Substitutions in an antibody Fv modelled against a Natronococcus cupin

Target, a cupin from Natronococcus: MTEPEPRVRRRNEIEYEPVDAADGLEKGVLIDESDGAPNFAIRRFVLEAGAEVPEHTNAVEHEQYVLEGEYTVGIGDEEREVEAGDSLLIPAGTVHWYRNEGEEPGAFLCAVPNGDDEIELLE

Starting Fv (heavy chain H: and light chain L:, each numbered sequentially): VH: EVQLVESGGGVVQPGGSLRLSCAASGFTFSKYDMHWVRQAPGKGLEWVSVIISSGRFTYYADSVKGRFSISRDDSKNSLYLQMNSLRTEDTALYYCAKELDDKIGKTRRLNRAFDVWGQGTTVTVSS VL: QSVLTQPPSASGTPGQRVTISCSGSSSFSDSAYINWYQQLPGTAPKLLIYSNNKRPSGVPDRFSGSKSGTSASLAISGLQSEDEADYYCAAALSQYSAVFGGGTKLTVL

Folding the sequences together gives this model.
Amino acid sequence: MTEPEPRVRRRNEIEYEPVDAADGLEKGVLIDESDGAPNFAIRRFVLEAGAEVPEHTNAVEHEQYVLEGEYTVGIGDEEREVEAGDSLLIPAGTVHWYRNEGEEPGAFLCAVPNGDDEIELLE
Amino acid sequence: EVQLVESGGGVVQPGGSLRLSCAASGFTFSKYDMHWVRQAPGKGLEWVSVIISSGRFTYYADSVKGRFSISRDDSKNSLYLQMNSLRTEDTALYYCAKELDDKIGKTRRLNRAFDVWGQGTTVTVSS
Amino acid sequence: QSVLTQPPSASGTPGQRVTISCSGSSSFSDSAYINWYQQLPGTAPKLLIYSNNKRPSGVPDRFSGSKSGTSASLAISGLQSEDEADYYCAAALSQYSAVFGGGTKLTVL
Repeated sequence: MTEPEPRVRRRNEIEYEPVDAADGLEKGVLIDESDGAPNFAIRRFVLEAGAEVPEHTNAVEHEQYVLEGEYTVGIGDEEREVEAGDSLLIPAGTVHWYRNEGEEPGAFLCAVPNGDDEIELLE
Repeated sequence: EVQLVESGGGVVQPGGSLRLSCAASGFTFSKYDMHWVRQAPGKGLEWVSVIISSGRFTYYADSVKGRFSISRDDSKNSLYLQMNSLRTEDTALYYCAKELDDKIGKTRRLNRAFDVWGQGTTVTVSS
Repeated sequence: QSVLTQPPSASGTPGQRVTISCSGSSSFSDSAYINWYQQLPGTAPKLLIYSNNKRPSGVPDRFSGSKSGTSASLAISGLQSEDEADYYCAAALSQYSAVFGGGTKLTVL
């Protein structure tokens, strides 16, 4: 196994794709296993004004940092208002959801372990 | 003081439509998620629909999805339920309900507790 | 298949303590909040207990709620004839929806 090469991905090289499970959520993969990262990936998500991510779970935990905006996150049996500068832990198997009820986009970084990050919808 | 008053119920044939109204008073209507809950004769309570306080998000029980539409007019302190393609199983007393705000700081418990109810308006769907 | 299961009836005599159970199905979270409503004959439901054990203003402290895992109980101490009513447990089924138990008809003998 060779040593991973250093990698800088410039902001304009990031391609954002809609997330099929949610209206108004876009995902940009910043650095992941295909870049030689052996343990986890970092993604940036944009949550448009009025967007909603339905209730779902994931097989792996997600660590998040809010970059922009204010929005609501449901985690388990509570909902939380979050804003730029806040940090979140979404444990594996925990039901969660997002709503951006404001007039401006939200954005967050999301770190996730390598492996199956399949979204399992509950509805 | 805090009141919800429903109106607009009546007798309709299957396939018909009705629009229910709920007039709110005694609280800041725009701050709260508002619900419709129904009770068929001799039966228990069934949640029907919610509109979030912002007015941007609405959700429905599977039994009414695609047929019912909830809305609010915060300037009139009013909640509405447009019911289309009515079926005999929609026959019930329809309550307007206010969700309790169980918030501490920026965290809210997801309890869906309804602390104020109207007296209901009767919808009968029959041939 | 009810998500929340209650006994269909309960009874007691004045002055007794009565409990009404509410059991969640296996799909229900251990940490979910349970609410309780009283429905007197011919009236709208009234919130008695929210978030497992909290009483709204105006509800006497002889009404109390508790929850252990997916099971919850409403306790009524010092039972009175005016407590004769239907009692419903309820919870959030999802972030948007609520679910009610089938109700328990309490008879005061």

The structures and the effect of every sequence change are computed predictions, not measurements.

1. The first design is H:p.Arg109Glu/H:p.Leu110Pro, in CDR-H3. H:Arg109 grazes target Asp77 and Glu78, while H:Leu110 makes a backbone hydrogen bond with Asp77 and packs along Asp77 to Glu79. The result is a large predicted loss, with no reliable binding pose. Proline lacks an amide hydrogen and may disrupt the backbone pairing, and glutamate probably repels this acidic stretch.

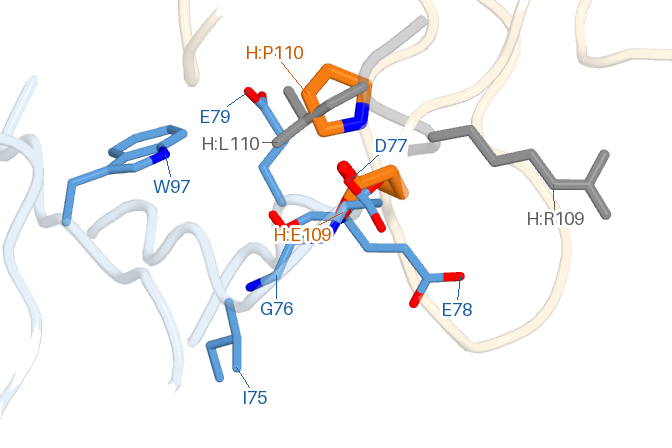
H:p.Arg109Glu/H:p.Leu110Pro overlaid on the earlier pose near target Asp77 to Glu79, with old side chains gray, new ones orange and target residues blue. Each close-up shows one of several predicted models, with close polar atoms joined by dashes; the text follows the consensus of the predictions, so the two can differ.

2. H:p.Tyr59Ile/L:p.Tyr96Ala replaces tyrosines in CDR-H2 and CDR-L3. Both hydrogen-bond to target Glu52, and L:Tyr96 also rests against target Arg99. The pair is predicted to destabilize the complex severely, leaving its geometry uncertain. Neither new side chain can donate a hydrogen bond, so Glu52 plausibly loses its partners.

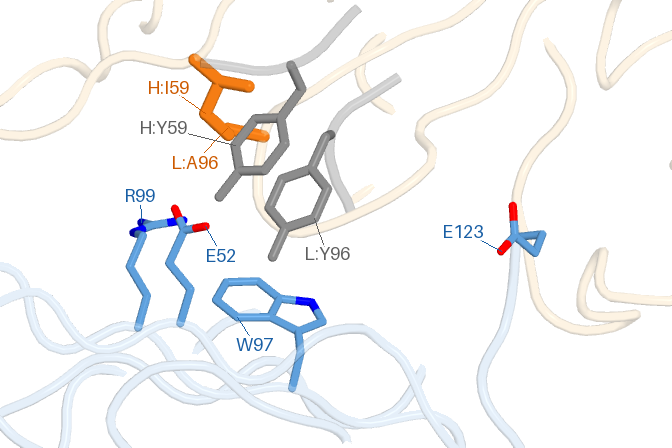
H:p.Tyr59Ile/L:p.Tyr96Ala beside target Glu52, Trp97 and Arg99.

3. In H:p.Phe57Arg/L:p.Tyr96Glu, the CDR-H2 phenylalanine being replaced covers target Gly50 to Glu52, Arg99 and Glu101, and L:Tyr96 touches Glu52 and Arg99. A large predicted loss follows, without a dependable pose. Besides removing aromatic packing, the substitutions may bring like charges together, H:Arg57 near target Arg99 and L:Glu96 near target Glu52.

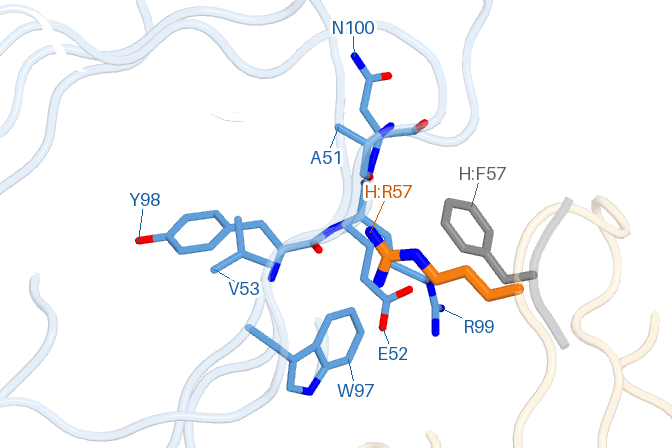
H:p.Phe57Arg overlaid on the earlier pose near target Ala51, Glu52 and Arg99.

4. H:p.Ser54Ala/H:p.Tyr59Leu removes CDR-H2 hydroxyls that hydrogen-bond to target Glu101 and Glu52, respectively. This design is predicted to destabilize the complex. H:Ala54 still packs against Glu101 but cannot bond to it, H:Leu59 makes no lasting contact, and H:Arg56 loses its bond to the target Gly102 backbone. Nonpolar side chains seem poor partners for these carboxylates.

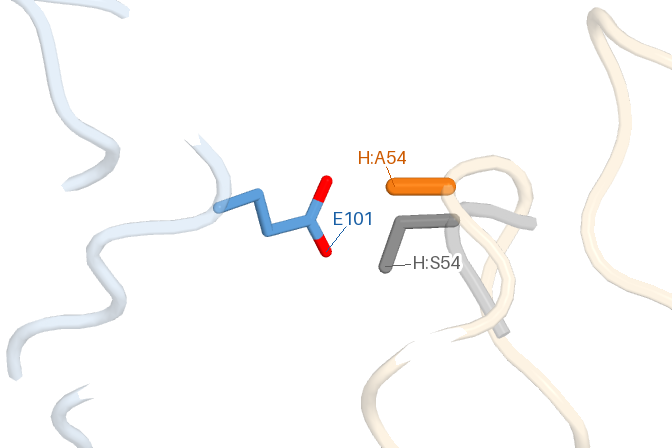
H:p.Ser54Ala beside target Glu101.

5. Next comes H:p.Tyr59Arg/L:p.Gln95Arg. H:Tyr59 bonds to target Glu52, while L:Gln95, in CDR-L3, packs against and hydrogen-bonds with target Glu55 and Trp97. The design gives a predicted gain and becomes the running best. H:Arg59 forms salt bridges with target Glu52 and Glu123. L:Arg95 also pairs with Glu52, bonds to the target Val53 backbone and still lies against Glu55 and Trp97. Positive charge in this acidic patch probably outweighs some lost packing at H:Ser54 and H:Phe57, though neither arginine can be credited alone.

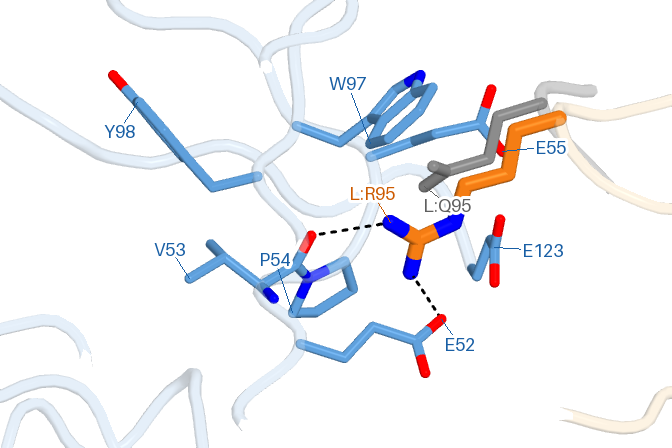
L:p.Gln95Arg among target Glu52, Val53, Glu55 and Trp97.

6. H:p.Phe57Trp/H:p.Arg108Ala alters the ring lying on target Glu52, Arg99 and Glu101, and a CDR-H3 arginine that holds target Glu79 through both backbone pairing and a salt bridge. The predicted loss is large, and no convincing pose emerges. Alanine gives up the salt bridge, and tryptophan may not fit where phenylalanine does.

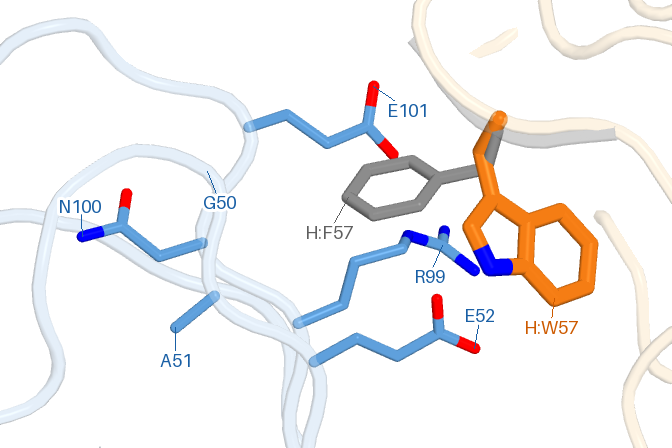
H:p.Phe57Trp overlaid on the earlier pose near target Glu52, Arg99 and Glu101.

7. With H:p.Ser54Ala/H:p.Leu110Gly, the residues replaced are the serine bonded to target Glu101 and the leucine lying along target Asp77 to Glu79. The substitutions are predicted to destabilize the complex greatly, and the Fv cannot be placed with confidence. Since H:Ala54 is compatible with a defined pose in design 4, suspicion falls on glycine, which removes packing and may loosen CDR-H3.

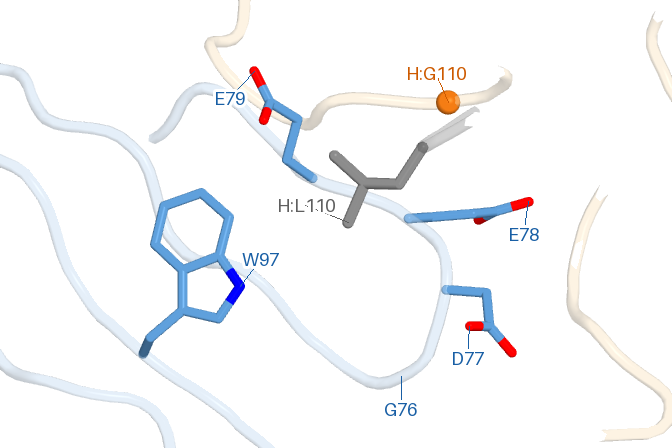
H:p.Leu110Gly overlaid on the earlier pose near target Asp77 to Glu79 and Trp97.

8. H:p.Ile52Trp/H:p.Ser54Lys enlarges CDR-H2 residues next to target Glu101, which H:Ile52 only brushes and H:Ser54 hydrogen-bonds. The outcome is a large predicted loss with no trustworthy pose. Although lysine complements glutamate in charge, there may be too little room for one or both larger side chains.

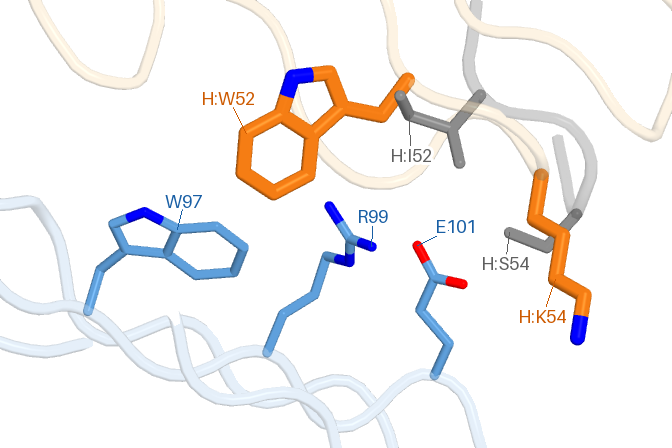
H:p.Ile52Trp/H:p.Ser54Lys near target Trp97, Arg99 and Glu101.

9. H:p.Phe57Tyr/H:p.Lys103Pro/H:p.Arg108Tyr changes the ring on target Glu52, Arg99 and Glu101, together with CDR-H3 residues that form salt bridges to target Glu81 and Glu79, respectively. Together they are predicted to destabilize the complex sharply, and the pose is unresolved. Losing these charge pairs, with proline possibly reshaping the loop, could suffice, so little can be concluded about H:Tyr57.

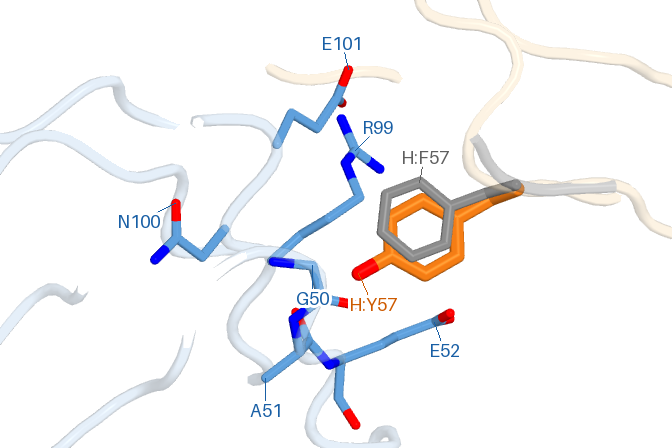
H:p.Phe57Tyr overlaid on the earlier pose near target Glu52, Arg99 and Glu101.

10. In H:p.Arg56Lys/H:p.Leu110Ile, the outgoing arginine only skims the target around Gly50 and Asn100 to Glu103, and the leucine pairs with the target Asp77 backbone and packs along Asp77 to Glu79. A predicted gain makes this the running best. H:Lys56 bonds to the target Glu101 backbone and forms a salt bridge with Glu103. H:Ile110 keeps the leucine's contacts and also reaches target Trp97. Elsewhere, L:Arg95 gains a salt bridge with target Glu55, while CDR-L1 loses hydrogen bonds to Asp77 and Glu78. A better-placed charge may contribute, as may isoleucine's preference for an extended backbone.

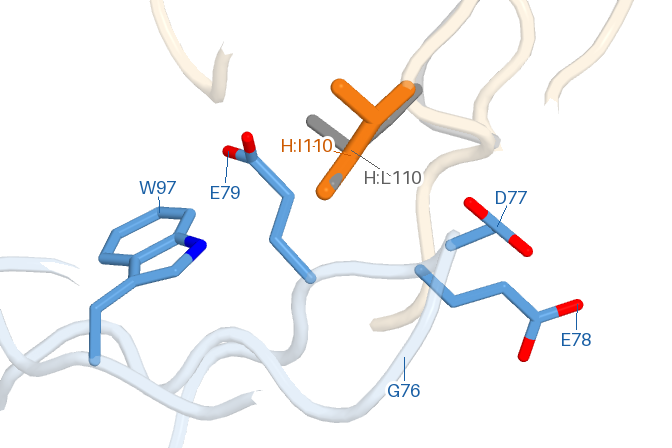
H:p.Leu110Ile beside target Asp77 to Glu79 and Trp97.

11. H:p.Ile52Ser/H:p.Lys106Gln replaces an isoleucine in light contact with target Glu101 and a CDR-H3 lysine that pairs with the target Glu81 backbone and forms a salt bridge with Glu83. The design shows a predicted loss. H:Ser52 remains marginal, H:Gln106 merely grazes target Glu79 to Glu81, and H:Lys103 loses its salt bridge with Glu81. Removing the charge probably loosens this part of the loop.

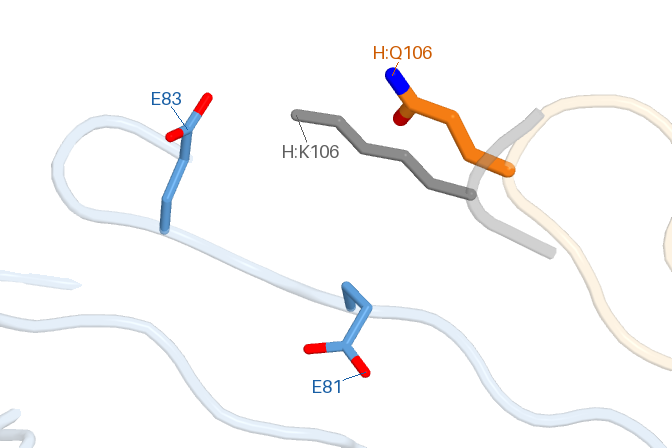
H:p.Lys106Gln beside target Glu81 and Glu83.

12. H:p.Ile52Ser/H:p.Arg59Tyr/H:p.Ile110Leu combines the serine with reversions to starting residues. Beforehand, H:Ile52 brushes target Glu101, H:Arg59 pairs with Glu52, and H:Ile110 touches Asp77 to Glu79 and Trp97. The combination is predicted to destabilize the complex. H:Tyr59 finds no stable partner, and H:Leu110 keeps its backbone bond but misses target Glu78 and Trp97. Reduced contact may explain the loss. H:Ser52, shared with design 11, could also contribute, although its contacts do not show how.

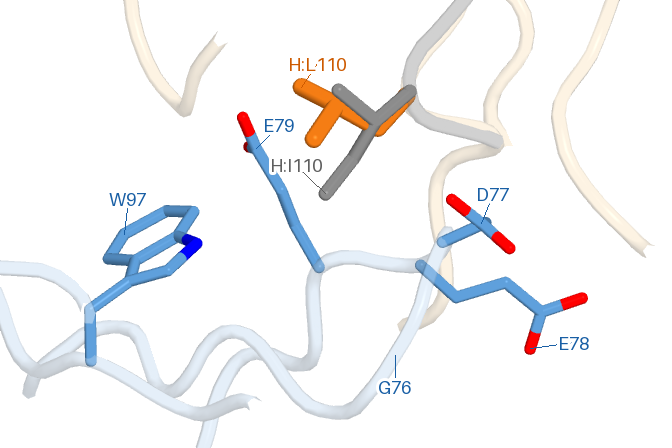
H:p.Ile110Leu beside target Asp77 to Glu79 and Trp97.

13. H:p.Arg59Tyr/H:p.Lys106Arg/H:p.Asn111Thr exchanges the arginine paired with target Glu52, the lysine holding target Glu81 and Glu83, and a CDR-H3 asparagine with no persistent contact. This yields a predicted gain and a new running best. H:Arg106 keeps the backbone pairing, adds a hydrogen bond to the Glu81 backbone and forms salt bridges with both Glu83 and target Asp86. H:Tyr59 now packs against and bonds to target Glu52 and Arg99, while H:Thr111 stays clear of the target. The broad guanidinium group at H:106 plausibly helps by spanning neighbouring carboxylates. The contrast with design 12 suggests that the role of H:Tyr59 depends on its surroundings.

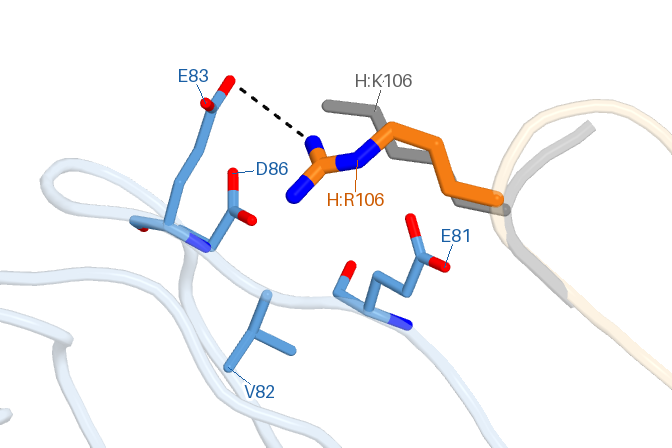
H:p.Lys106Arg beside target Glu81, Glu83 and Asp86.

14. In H:p.Phe57Asn/H:p.Lys103Ser/H:p.Thr107Gly, the phenylalanine covers target Gly50 to Glu52 and Arg99 to Glu101, the lysine pairs with Glu81, and the CDR-H3 threonine rests on Glu78 and Arg80. A large predicted loss results, with no settled pose. The smaller replacements probably strip packing from both heavy-chain loops, as well as removing a salt bridge.

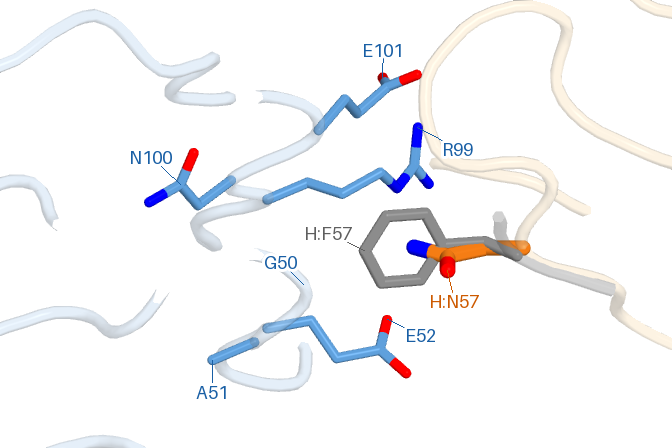
H:p.Phe57Asn overlaid on the earlier pose near target Gly50 to Glu52 and Arg99 to Glu101.

15. H:p.Arg109Tyr/L:p.Tyr33Asp replaces the arginine skirting target Asp77 and Glu78 and a CDR-L1 tyrosine that packs against and bonds to Asp77. The pair is predicted to destabilize the complex strongly, leaving no credible pose. L:Asp33 would likely repel Asp77. As in design 1, removing H:Arg109 may also cost electrostatic attraction despite its slight contact.

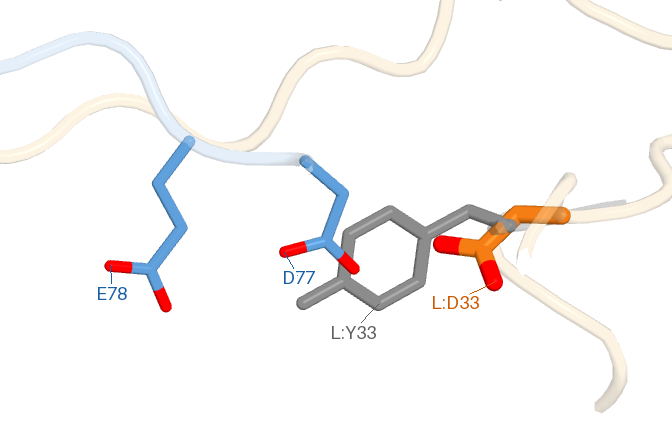
L:p.Tyr33Asp beside target Asp77 and Glu78.

Design 13 is the best overall, with a large predicted gain over the start and a confidently modelled interface. It carries H:p.Arg56Lys/H:p.Lys106Arg/H:p.Leu110Ile/H:p.Asn111Thr/L:p.Gln95Arg, with H:59 back at tyrosine.

Final Fv: VH: EVQLVESGGGVVQPGGSLRLSCAASGFTFSKYDMHWVRQAPGKGLEWVSVIISSGKFTYYADSVKGRFSISRDDSKNSLYLQMNSLRTEDTALYYCAKELDDKIGRTRRITRAFDVWGQGTTVTVSS VL: QSVLTQPPSASGTPGQRVTISCSGSSSFSDSAYINWYQQLPGTAPKLLIYSNNKRPSGVPDRFSGSKSGTSASLAISGLQSEDEADYYCAAALSRYSAVFGGGTKLTVL

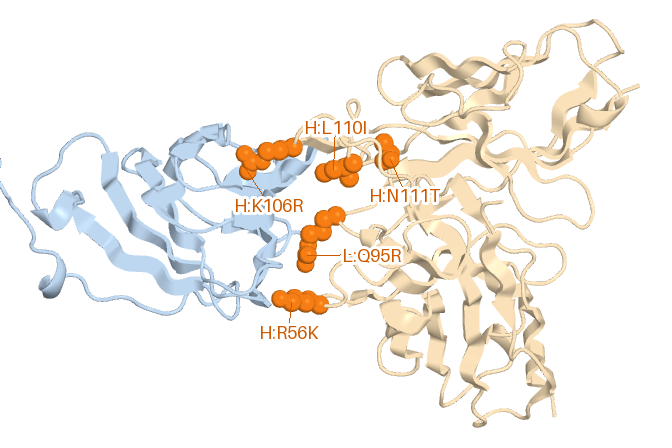
The final complex, with the target pale blue, the Fv pale orange and side chains that differ from the start as orange spheres.

On this acidic target, the predictions favor a CDR-H3 that pairs its backbone with target Asp77, Glu79 and Glu81 and presents basic side chains. H:Lys103 meets Glu81, H:Arg106 meets Glu83 and Asp86, and H:Arg108 and H:Arg112 meet Glu79. H:Thr107 and a sizeable aliphatic residue at H:110, isoleucine in the best design, supply packing, while L:Tyr33 bonds to Asp77.

Around target Glu52 and Arg99 to Glu103, they favor phenylalanine at H:57, isoleucine at H:52, a small hydrogen-bond donor at H:54 and lysine at H:56. Tyrosine or arginine suits H:59, tyrosine suits L:96, and arginine at L:95 reaches target Glu52 and Glu123 while lying against Trp97.

They disfavor acidic residues facing target carboxylates, loss of the CDR-H3 charges, proline or glycine in that loop's contact segment, aliphatic residues at H:59 and extra bulk at H:52 and H:54. Every design that replaces H:Phe57 shows a large predicted loss. Because substitutions are always combined, each preference for a single position remains an inference.